User: The target is V-type ATP synthase subunit F.

Target sequence: MKNIACVGEREVVFPFKALGLEIRPVNTGEEAREAIEHFIKEGYVLIILQEDFVDAVSDLMAETEKVPYPAIFPIPGSRGGKGIALEVLREKIKKAIGADIF

Starting minibinder sequence: MKILKKLLKLLKKILKIHFEVSTKKGSKEELKEQVKEVKDLLKEAAEIVEENYDEMSEEERFVARILLAIMVDIAADVIEKVKKKLKN

Modelled complex:
């Protein structure tokens, strides 16, 4: 699918390939920056970015906040982040919707 | 994989609503319906994850959590944008 891309180390982004998302394996901040610039130019709506590379593209992320897309969404590496644990997501959903869904 | 594809379809619907709210003026009625729709989509995604989580591999669980986290963030942004528009 051309509308959603995933940028990060191979082991982090590879699981998204089976969904048909465009993946871009990178190992350095410069590679990540080149990938983000490419996907912005190509008109992607969502770019999933491994958080370890955020510092290399923070200026680009600030610029994209001024426009409707792309959204650049940082994710933790393959070790899994506590901020996206299912328990934390339940609380965030409850706050967003205003009701206990579970 | 079938569950993850369902989550991806819901994410795409939420992204479409986000784009519409971000780029179009929308009537008061349209904005309220967009909030209702995005809440319903997020609720559906959460229910799908909860109902299937124990049967997922660790790799699938990681992807499911990432997709759900993105949907939460985007849905919250839609709700806040509509809230601001209805104040004005």
């Amino acid at each position: 699918m051309k509308n959603i891309a995933c940028v990060g180390e191979r082991e982090v982004v590879f699981p998204f390939k089976a969904l048909g998302l465009e993946i871009r394996p990178v190992n350095t901040g410069e590679e990540a920056r080149e990938a983000i610039e490419h996907f912005i130019k190509e008109g992607y709506v969502l770019i999933i970015l491994q958080e370890d590379f955020v510092d290399a593209v923070s200026d680009l992320m600030a610029e994209t906040e001024k426009v409707p897309y792309p959204a650049i969404f940082p994710i933790p590496g393959s070790r899994g982040g506590k901020g996206i644990a299912l328990e934390v997501l339940r609380e965030k959903i409850k706050k967003a919707i205003g009701a206990d869904i579970f | 994989m079938k569950i993850l594809k369902k989550l991806l379809k819901l994410l795409k619907k939420i992204l479409k609503i986000h784009f519409e709210v971000s780029t179009k003026k929308g009537s008061k009625e349209e904005l309220k319906e967009q909030v209702k729709e995005v809440k319903d989509l997020l609720k559906e995604a959460a229910e799908i994850v909860e109902e299937n989580y124990d049967e997922m591999s660790e790799e699938e669980r990681f992807v499911a959590r990432i997709l759900l986290a993105i949907m939460v963030d985007i849905a919250a942004d839609v709700i806040e944008k509509v809230k601001k528009k209805l104040k004005n």

Advisor: The structures and effects discussed here are computed predictions, plausible but unverified by measurement.

User: With the starting design as the template, does Leu4Asp/Phe62Leu leave the binder's affinity intact?

Advisor: No, predicted affinity drops. In helix 3, Phe62 rests against target Phe16 and Ile84, whereas leucine finds no lasting partner. Asp4 in helix 1 still meets target Leu19. Lost aromatic packing is a plausible cause, though neither substitution is isolated.

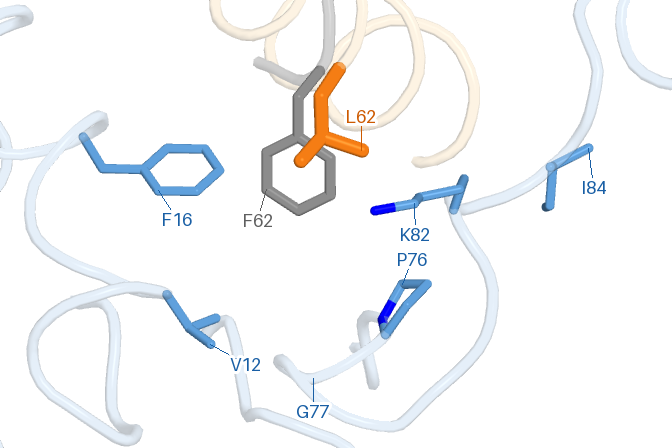
Phe62Leu near target Phe16 and Ile84, with the old side chain gray, the new one orange and target residues blue. The close-ups each come from a single predicted structure, whose polar contacts are dashed; the discussion ignores those that don't recur across predictions.

User: Say we engineer Leu15Ile/Ala46Ile/Asp73Ile into the binder. Gain, loss, or no real change?

Advisor: A large predicted loss. In the template, Leu15 contacts target Ile4 and Leu46, Ala46 meets target Phe102, and Asp73 meets target Phe73. The mutant cannot be placed reliably on the target, so contacts cannot identify the culprit.

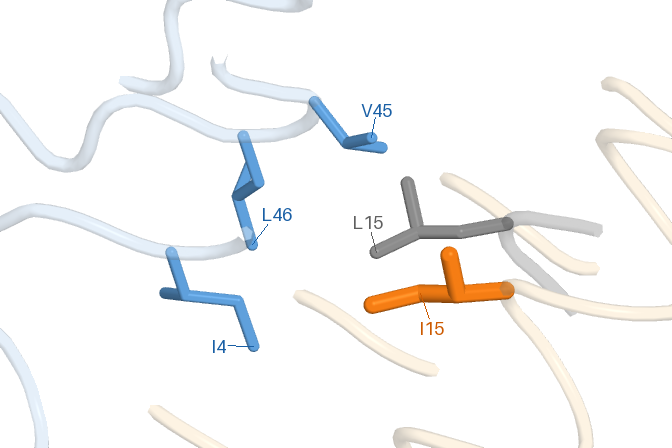
Leu15Ile near target Ile4, Val45 and Leu46.

User: My colleague thinks Glu59Tyr/Val72Asp binds more poorly than the template. Is that true?

Advisor: Yes, modelled binding is much poorer. Tyr59 adds a hydrogen bond to the backbone of target Pro15. Asp72 forms a salt bridge with target Lys92 but gives up valine's contact with target Ile93, suggesting that charge is a poor replacement for hydrophobic packing here.

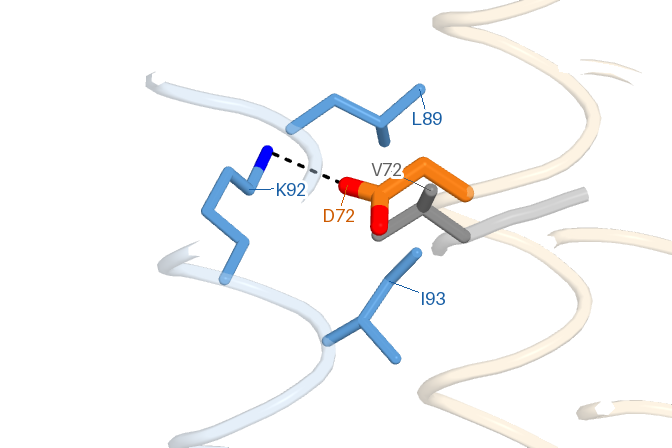
Val72Asp near target Leu89, Lys92 and Ile93.

User: Does Leu15Tyr/Thr23Ser/Glu59Ala weaken or strengthen the association?

Advisor: It is predicted to weaken it. Tyr15 abandons leucine's partners, target Ile4 and Leu46, and hydrogen-bonds to the backbone of target Val45, perhaps because its ring fits poorly. Ser23 keeps target Pro68, while Ala59 lets go of target Pro15.

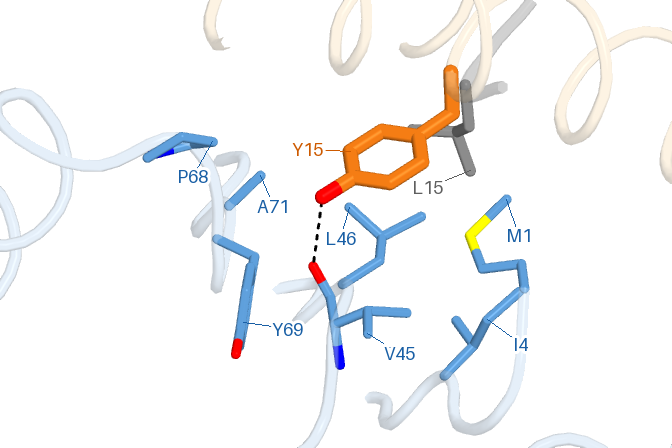
Leu15Tyr near target Ile4, Val45 and Leu46.

User: Compared with the template, does Glu50Asp/Glu59Ser/Ala69Asp improve binding?

Advisor: No, computed binding is on a par. Asp50 preserves the salt bridge to target Arg90 but loses target Phe102, and Ser59 only grazes target Pro15. Asp69 retains alanine's contacts with target Phe73 and Leu89 and pairs with target Lys92, which may offset those losses.

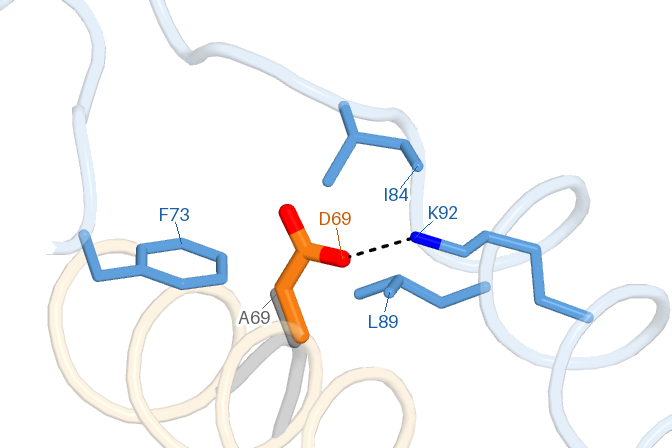
Ala69Asp near target Phe73, Ile84, Leu89 and Lys92.

User: How does Val49Ile/Ile70Val affect the thermodynamic favourability of binding?

Advisor: Predicted favourability goes down. Binder position 49 only brushes target Leu86 either way. Ile70 sits against target Leu46, Ile48 and Phe73, and the shorter valine no longer reaches that ring, probably leaving the hydrophobic patch underfilled.

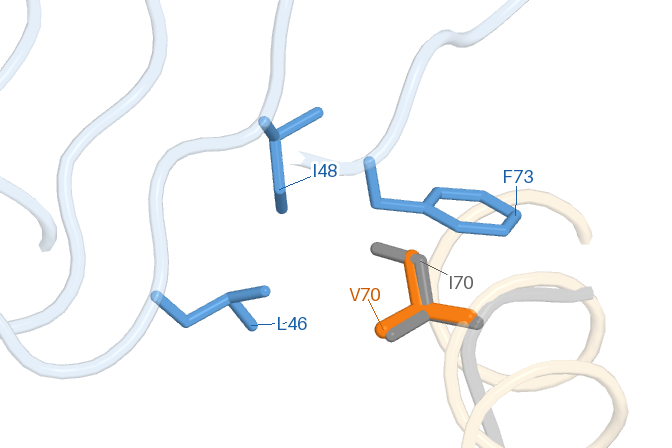
Ile70Val near target Leu46, Ile48 and Phe73.

User: Does affinity survive Glu59Asp/Phe62Tyr/Leu68Tyr intact?

Advisor: No, it is expected to fall. Asp59 loses target Pro15, and Tyr62 keeps target Phe16 but loses Ile84. Tyr68 gains target Leu86, while binder Arg65 loses its packing along that stretch. The extra hydroxyl at position 62 may suit its nonpolar surroundings poorly.

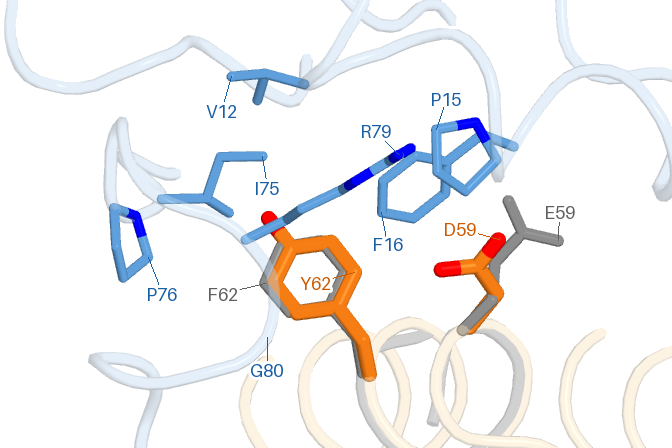
Phe62Tyr and Glu59Asp near target Val12, Pro15 and Phe16.

User: Suppose we introduce Lys5Asp/Glu50Asp/Ile70Ala. Gain, loss, or no real change?

Advisor: A predicted loss. Ala70 retains target Phe73 but loses Leu46 and Ile48. Binder position 5 remains peripheral, and Asp50 still pairs with target Arg90, so shrinking Ile70 is again the likeliest explanation.

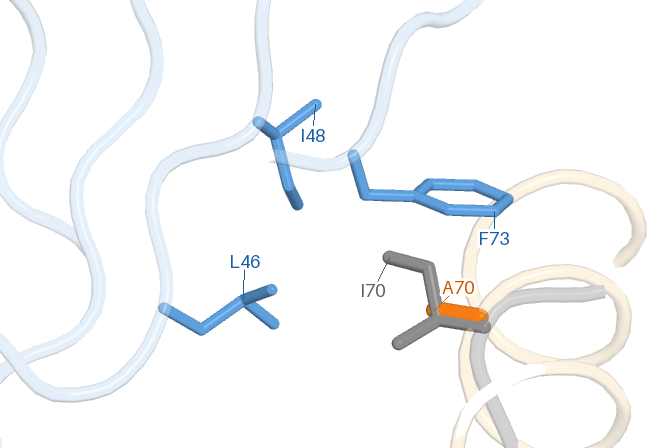
Ile70Ala near target Leu46, Ile48 and Phe73.

User: Does Lys5Arg/Lys12Arg/Leu42Phe bind more poorly, as my colleague suspects?

Advisor: Yes, predicted binding is far weaker. Arg5 stays marginal, Arg12 keeps target Ile4 but loses target Met1, and Phe42 meets target Ile93 and Ile97 as leucine does. Binder Glu50 loses its salt bridge to target Arg90. The bulkier ring might displace helix 2, but the contacts do not clearly explain so large a drop.

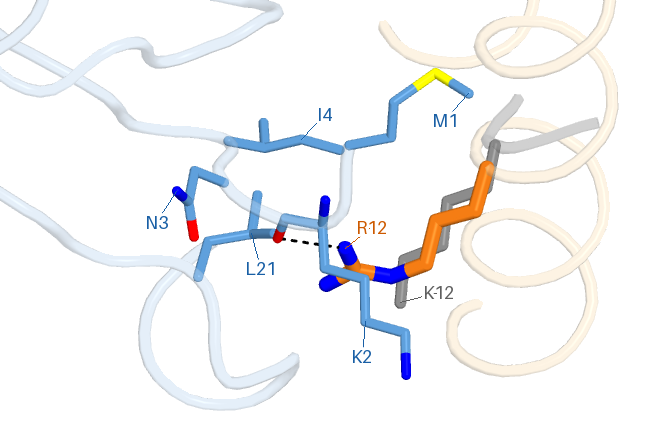
Lys12Arg near target Met1, Ile4 and Leu21.

User: Is the association weakened or strengthened by His18Lys/Phe19Ile/Arg65Leu?

Advisor: Strengthened, in the prediction, and this mutant becomes the template. Lys18 hydrogen-bonds to the backbone of target Pro68, which histidine only skims. Binder position 19 switches from target Tyr69 to Val45. Leu65 gives up arginine's hydrogen bond to target Ile84 but lies against Ile84, Leu86 and Leu89, a nonpolar target surface that plausibly suits it. No single substitution can take the credit.

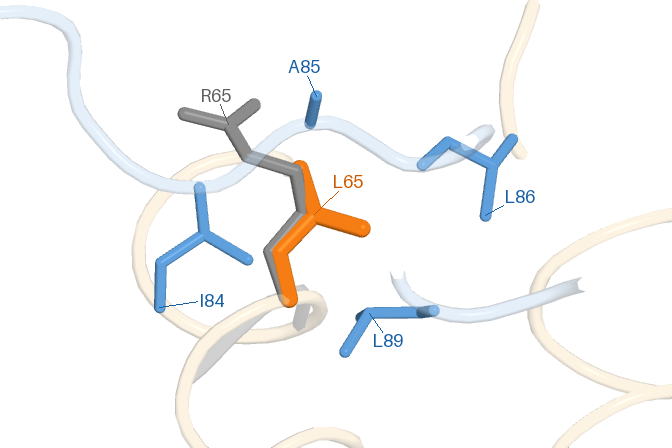
Arg65Leu near target Ile84, Leu86 and Leu89.

User: Does Lys5Met/Leu11Val improve on this new template?

Advisor: No, modelled binding is comparable. Met5 settles against target Leu19, which lysine hardly reaches, while binder position 11 still only grazes target Leu46. Neither substitution is kept.

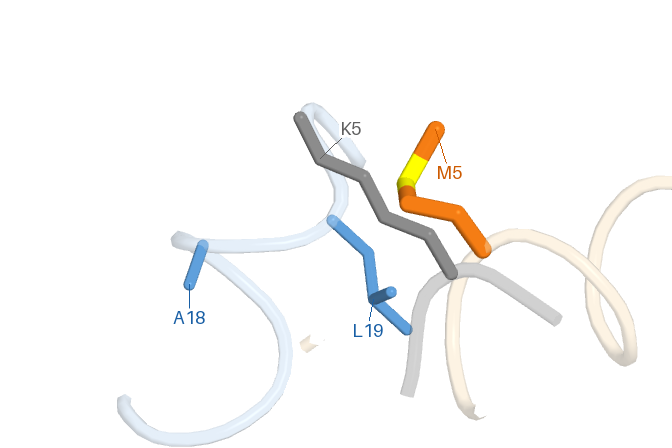
Lys5Met near target Ala18 and Leu19.

User: What does Ile66Thr/Val72Ile do to the favourability of binding?

Advisor: Computed favourability goes up, making this the template. Ile72 keeps target Ile93 and trades Lys92 for Ile97, plausibly extending hydrophobic packing along the target helix. Thr66 keeps target Phe16 but loses Ile75. Binder Arg61 and Phe62 gain target Leu86 and Val12, respectively, so a broader adjustment may contribute.

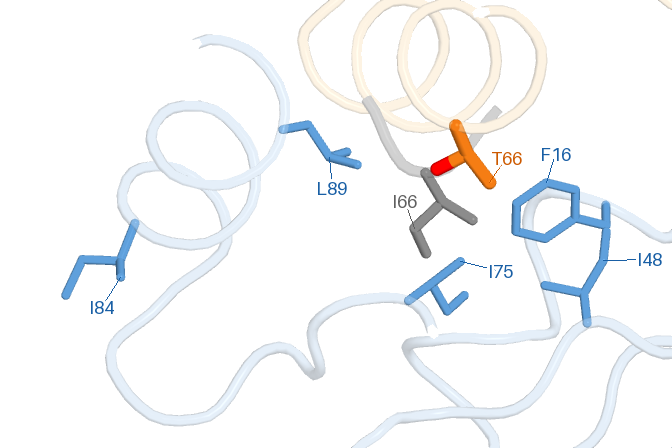
Ile66Thr near target Phe16 and Ile75.

User: Does Leu8Met/Glu50Val/Leu65Trp leave affinity intact?

Advisor: No, predicted affinity falls sharply. In the current template, Leu65 nestles among target Leu89, Arg90, Ile93 and Phe102. Tryptophan meets only target Ile84 and Leu89, suggesting it is too bulky for that site. Met8 adds target Leu19 and Val50 gains target Phe102, without rescuing the mutant.

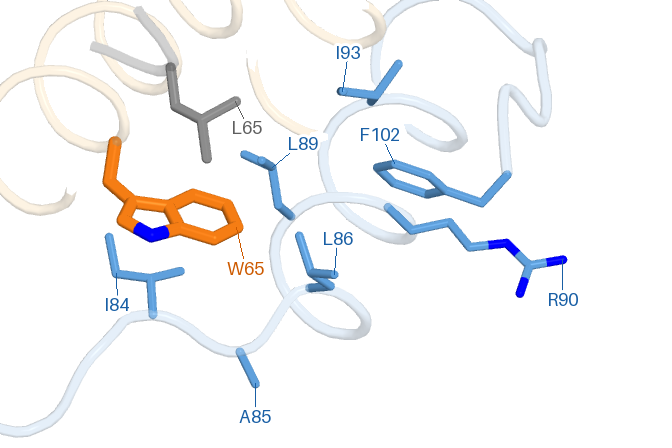
Leu65Trp near target Ile84, Leu89, Ile93 and Phe102.

User: Say we make Val82Ala/Lys87His. Gain, loss, or no real change?

Advisor: No real change is predicted. Both positions lie toward the end of helix 3 and make no persistent target contact before or after.

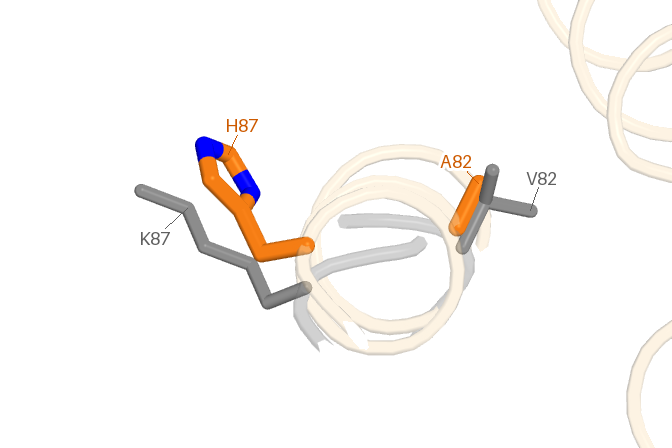
Val82Ala and Lys87His, with no target residue close enough to show.

User: My colleague expects Lys18Met/Val49Trp to bind more poorly than the template. Do you agree?

Advisor: Yes, modelled binding is weaker. Methionine's side chain cannot donate lysine's hydrogen bond to target Pro68, and Trp49 loses valine's contact with target Phe102. Either loss could matter.

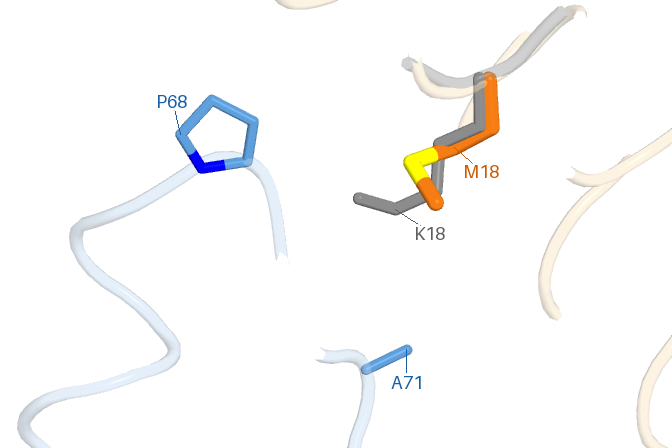
Lys18Met near target Pro68 and Ala71.

User: Does Glu50Asp/Leu68Tyr weaken or strengthen the association?

Advisor: Neither, by prediction. Glu50 now only brushes target Ile101, so aspartate has little to lose, and Tyr68 preserves leucine's contact with target Ile93. The template stays.

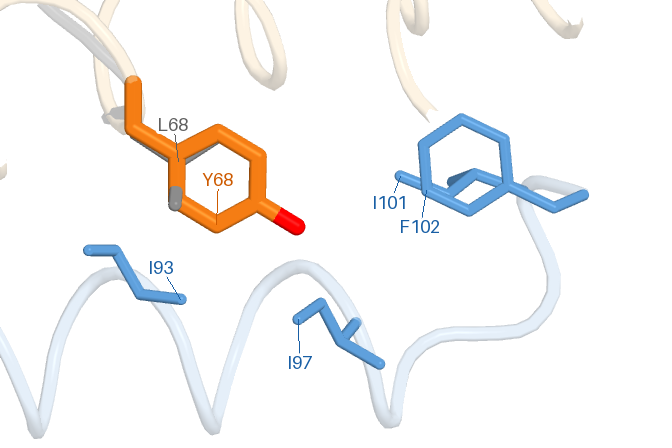
Leu68Tyr near target Ile93, Ile97 and Phe102.

User: Compared with the template, does Thr23Glu/Ala46Ser/Val63Phe improve binding?

Advisor: No, predicted binding declines steeply. Glu23 loses threonine's contact with target Pro68, while Ser46 remains marginal. Phe63 keeps target Pro15 and Phe16, but binder Glu59 and Phe62 lose target Pro15 and Val12, respectively. The larger ring may push its neighbours away.

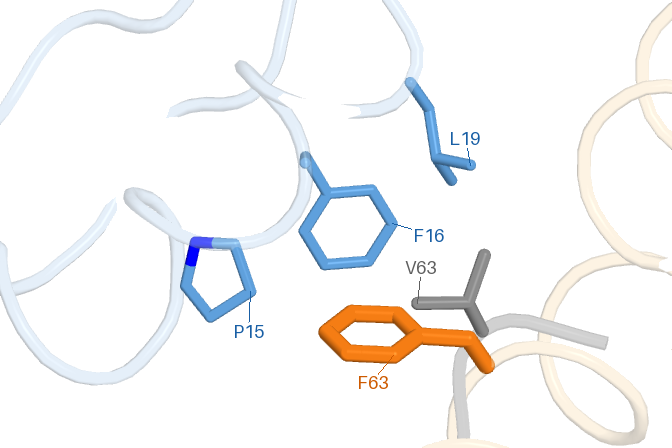
Val63Phe near target Pro15, Phe16 and Leu19.

User: Which design is best overall?

Advisor: The one carrying His18Lys/Phe19Ile/Arg65Leu/Ile66Thr/Val72Ile, predicted to bind far better than the start, with a confidently modelled interface.

Final sequence: MKILKKLLKLLKKILKIKIEVSTKKGSKEELKEQVKEVKDLLKEAAEIVEENYDEMSEEERFVALTLLAIMIDIAADVIEKVKKKLKN

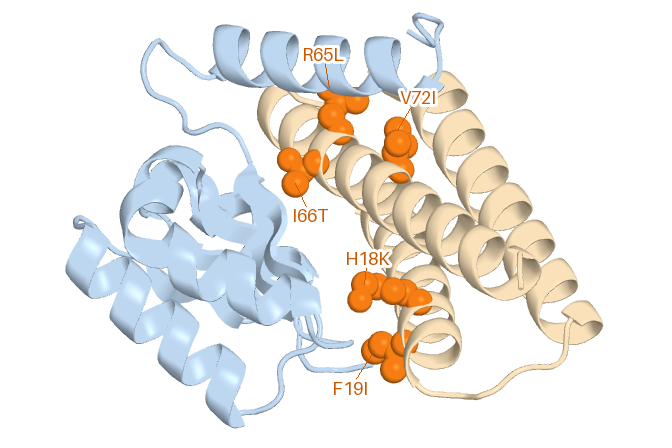
The final complex, with the target pale blue, the binder pale orange and side chains that differ from the start as orange spheres.

User: What does this target want from a binder?

Advisor: The predictions favour a closely fitted, largely hydrophobic face on helix 3, although substitutions come in groups and individual roles are inferred. Binder Phe62, Val63 and Thr66 surround target Phe16, and Ile70 spans target Leu46, Ile48 and Phe73. Medium aliphatic side chains, Leu65 and Ile72, suit the target helix around Ile93, while Val49 in helix 2 meets target Phe102. On helix 1, they favour Leu15 against target Ile4 and Leu46, Ile19 against target Val45, and a hydrogen-bond donor at position 18 for target Pro68.

They argue against shrinking binder Ile70, replacing Leu15 or Phe62 even with similar residues, placing large rings at positions 42, 49, 63 or 65, and putting negative charge at 23 or 72.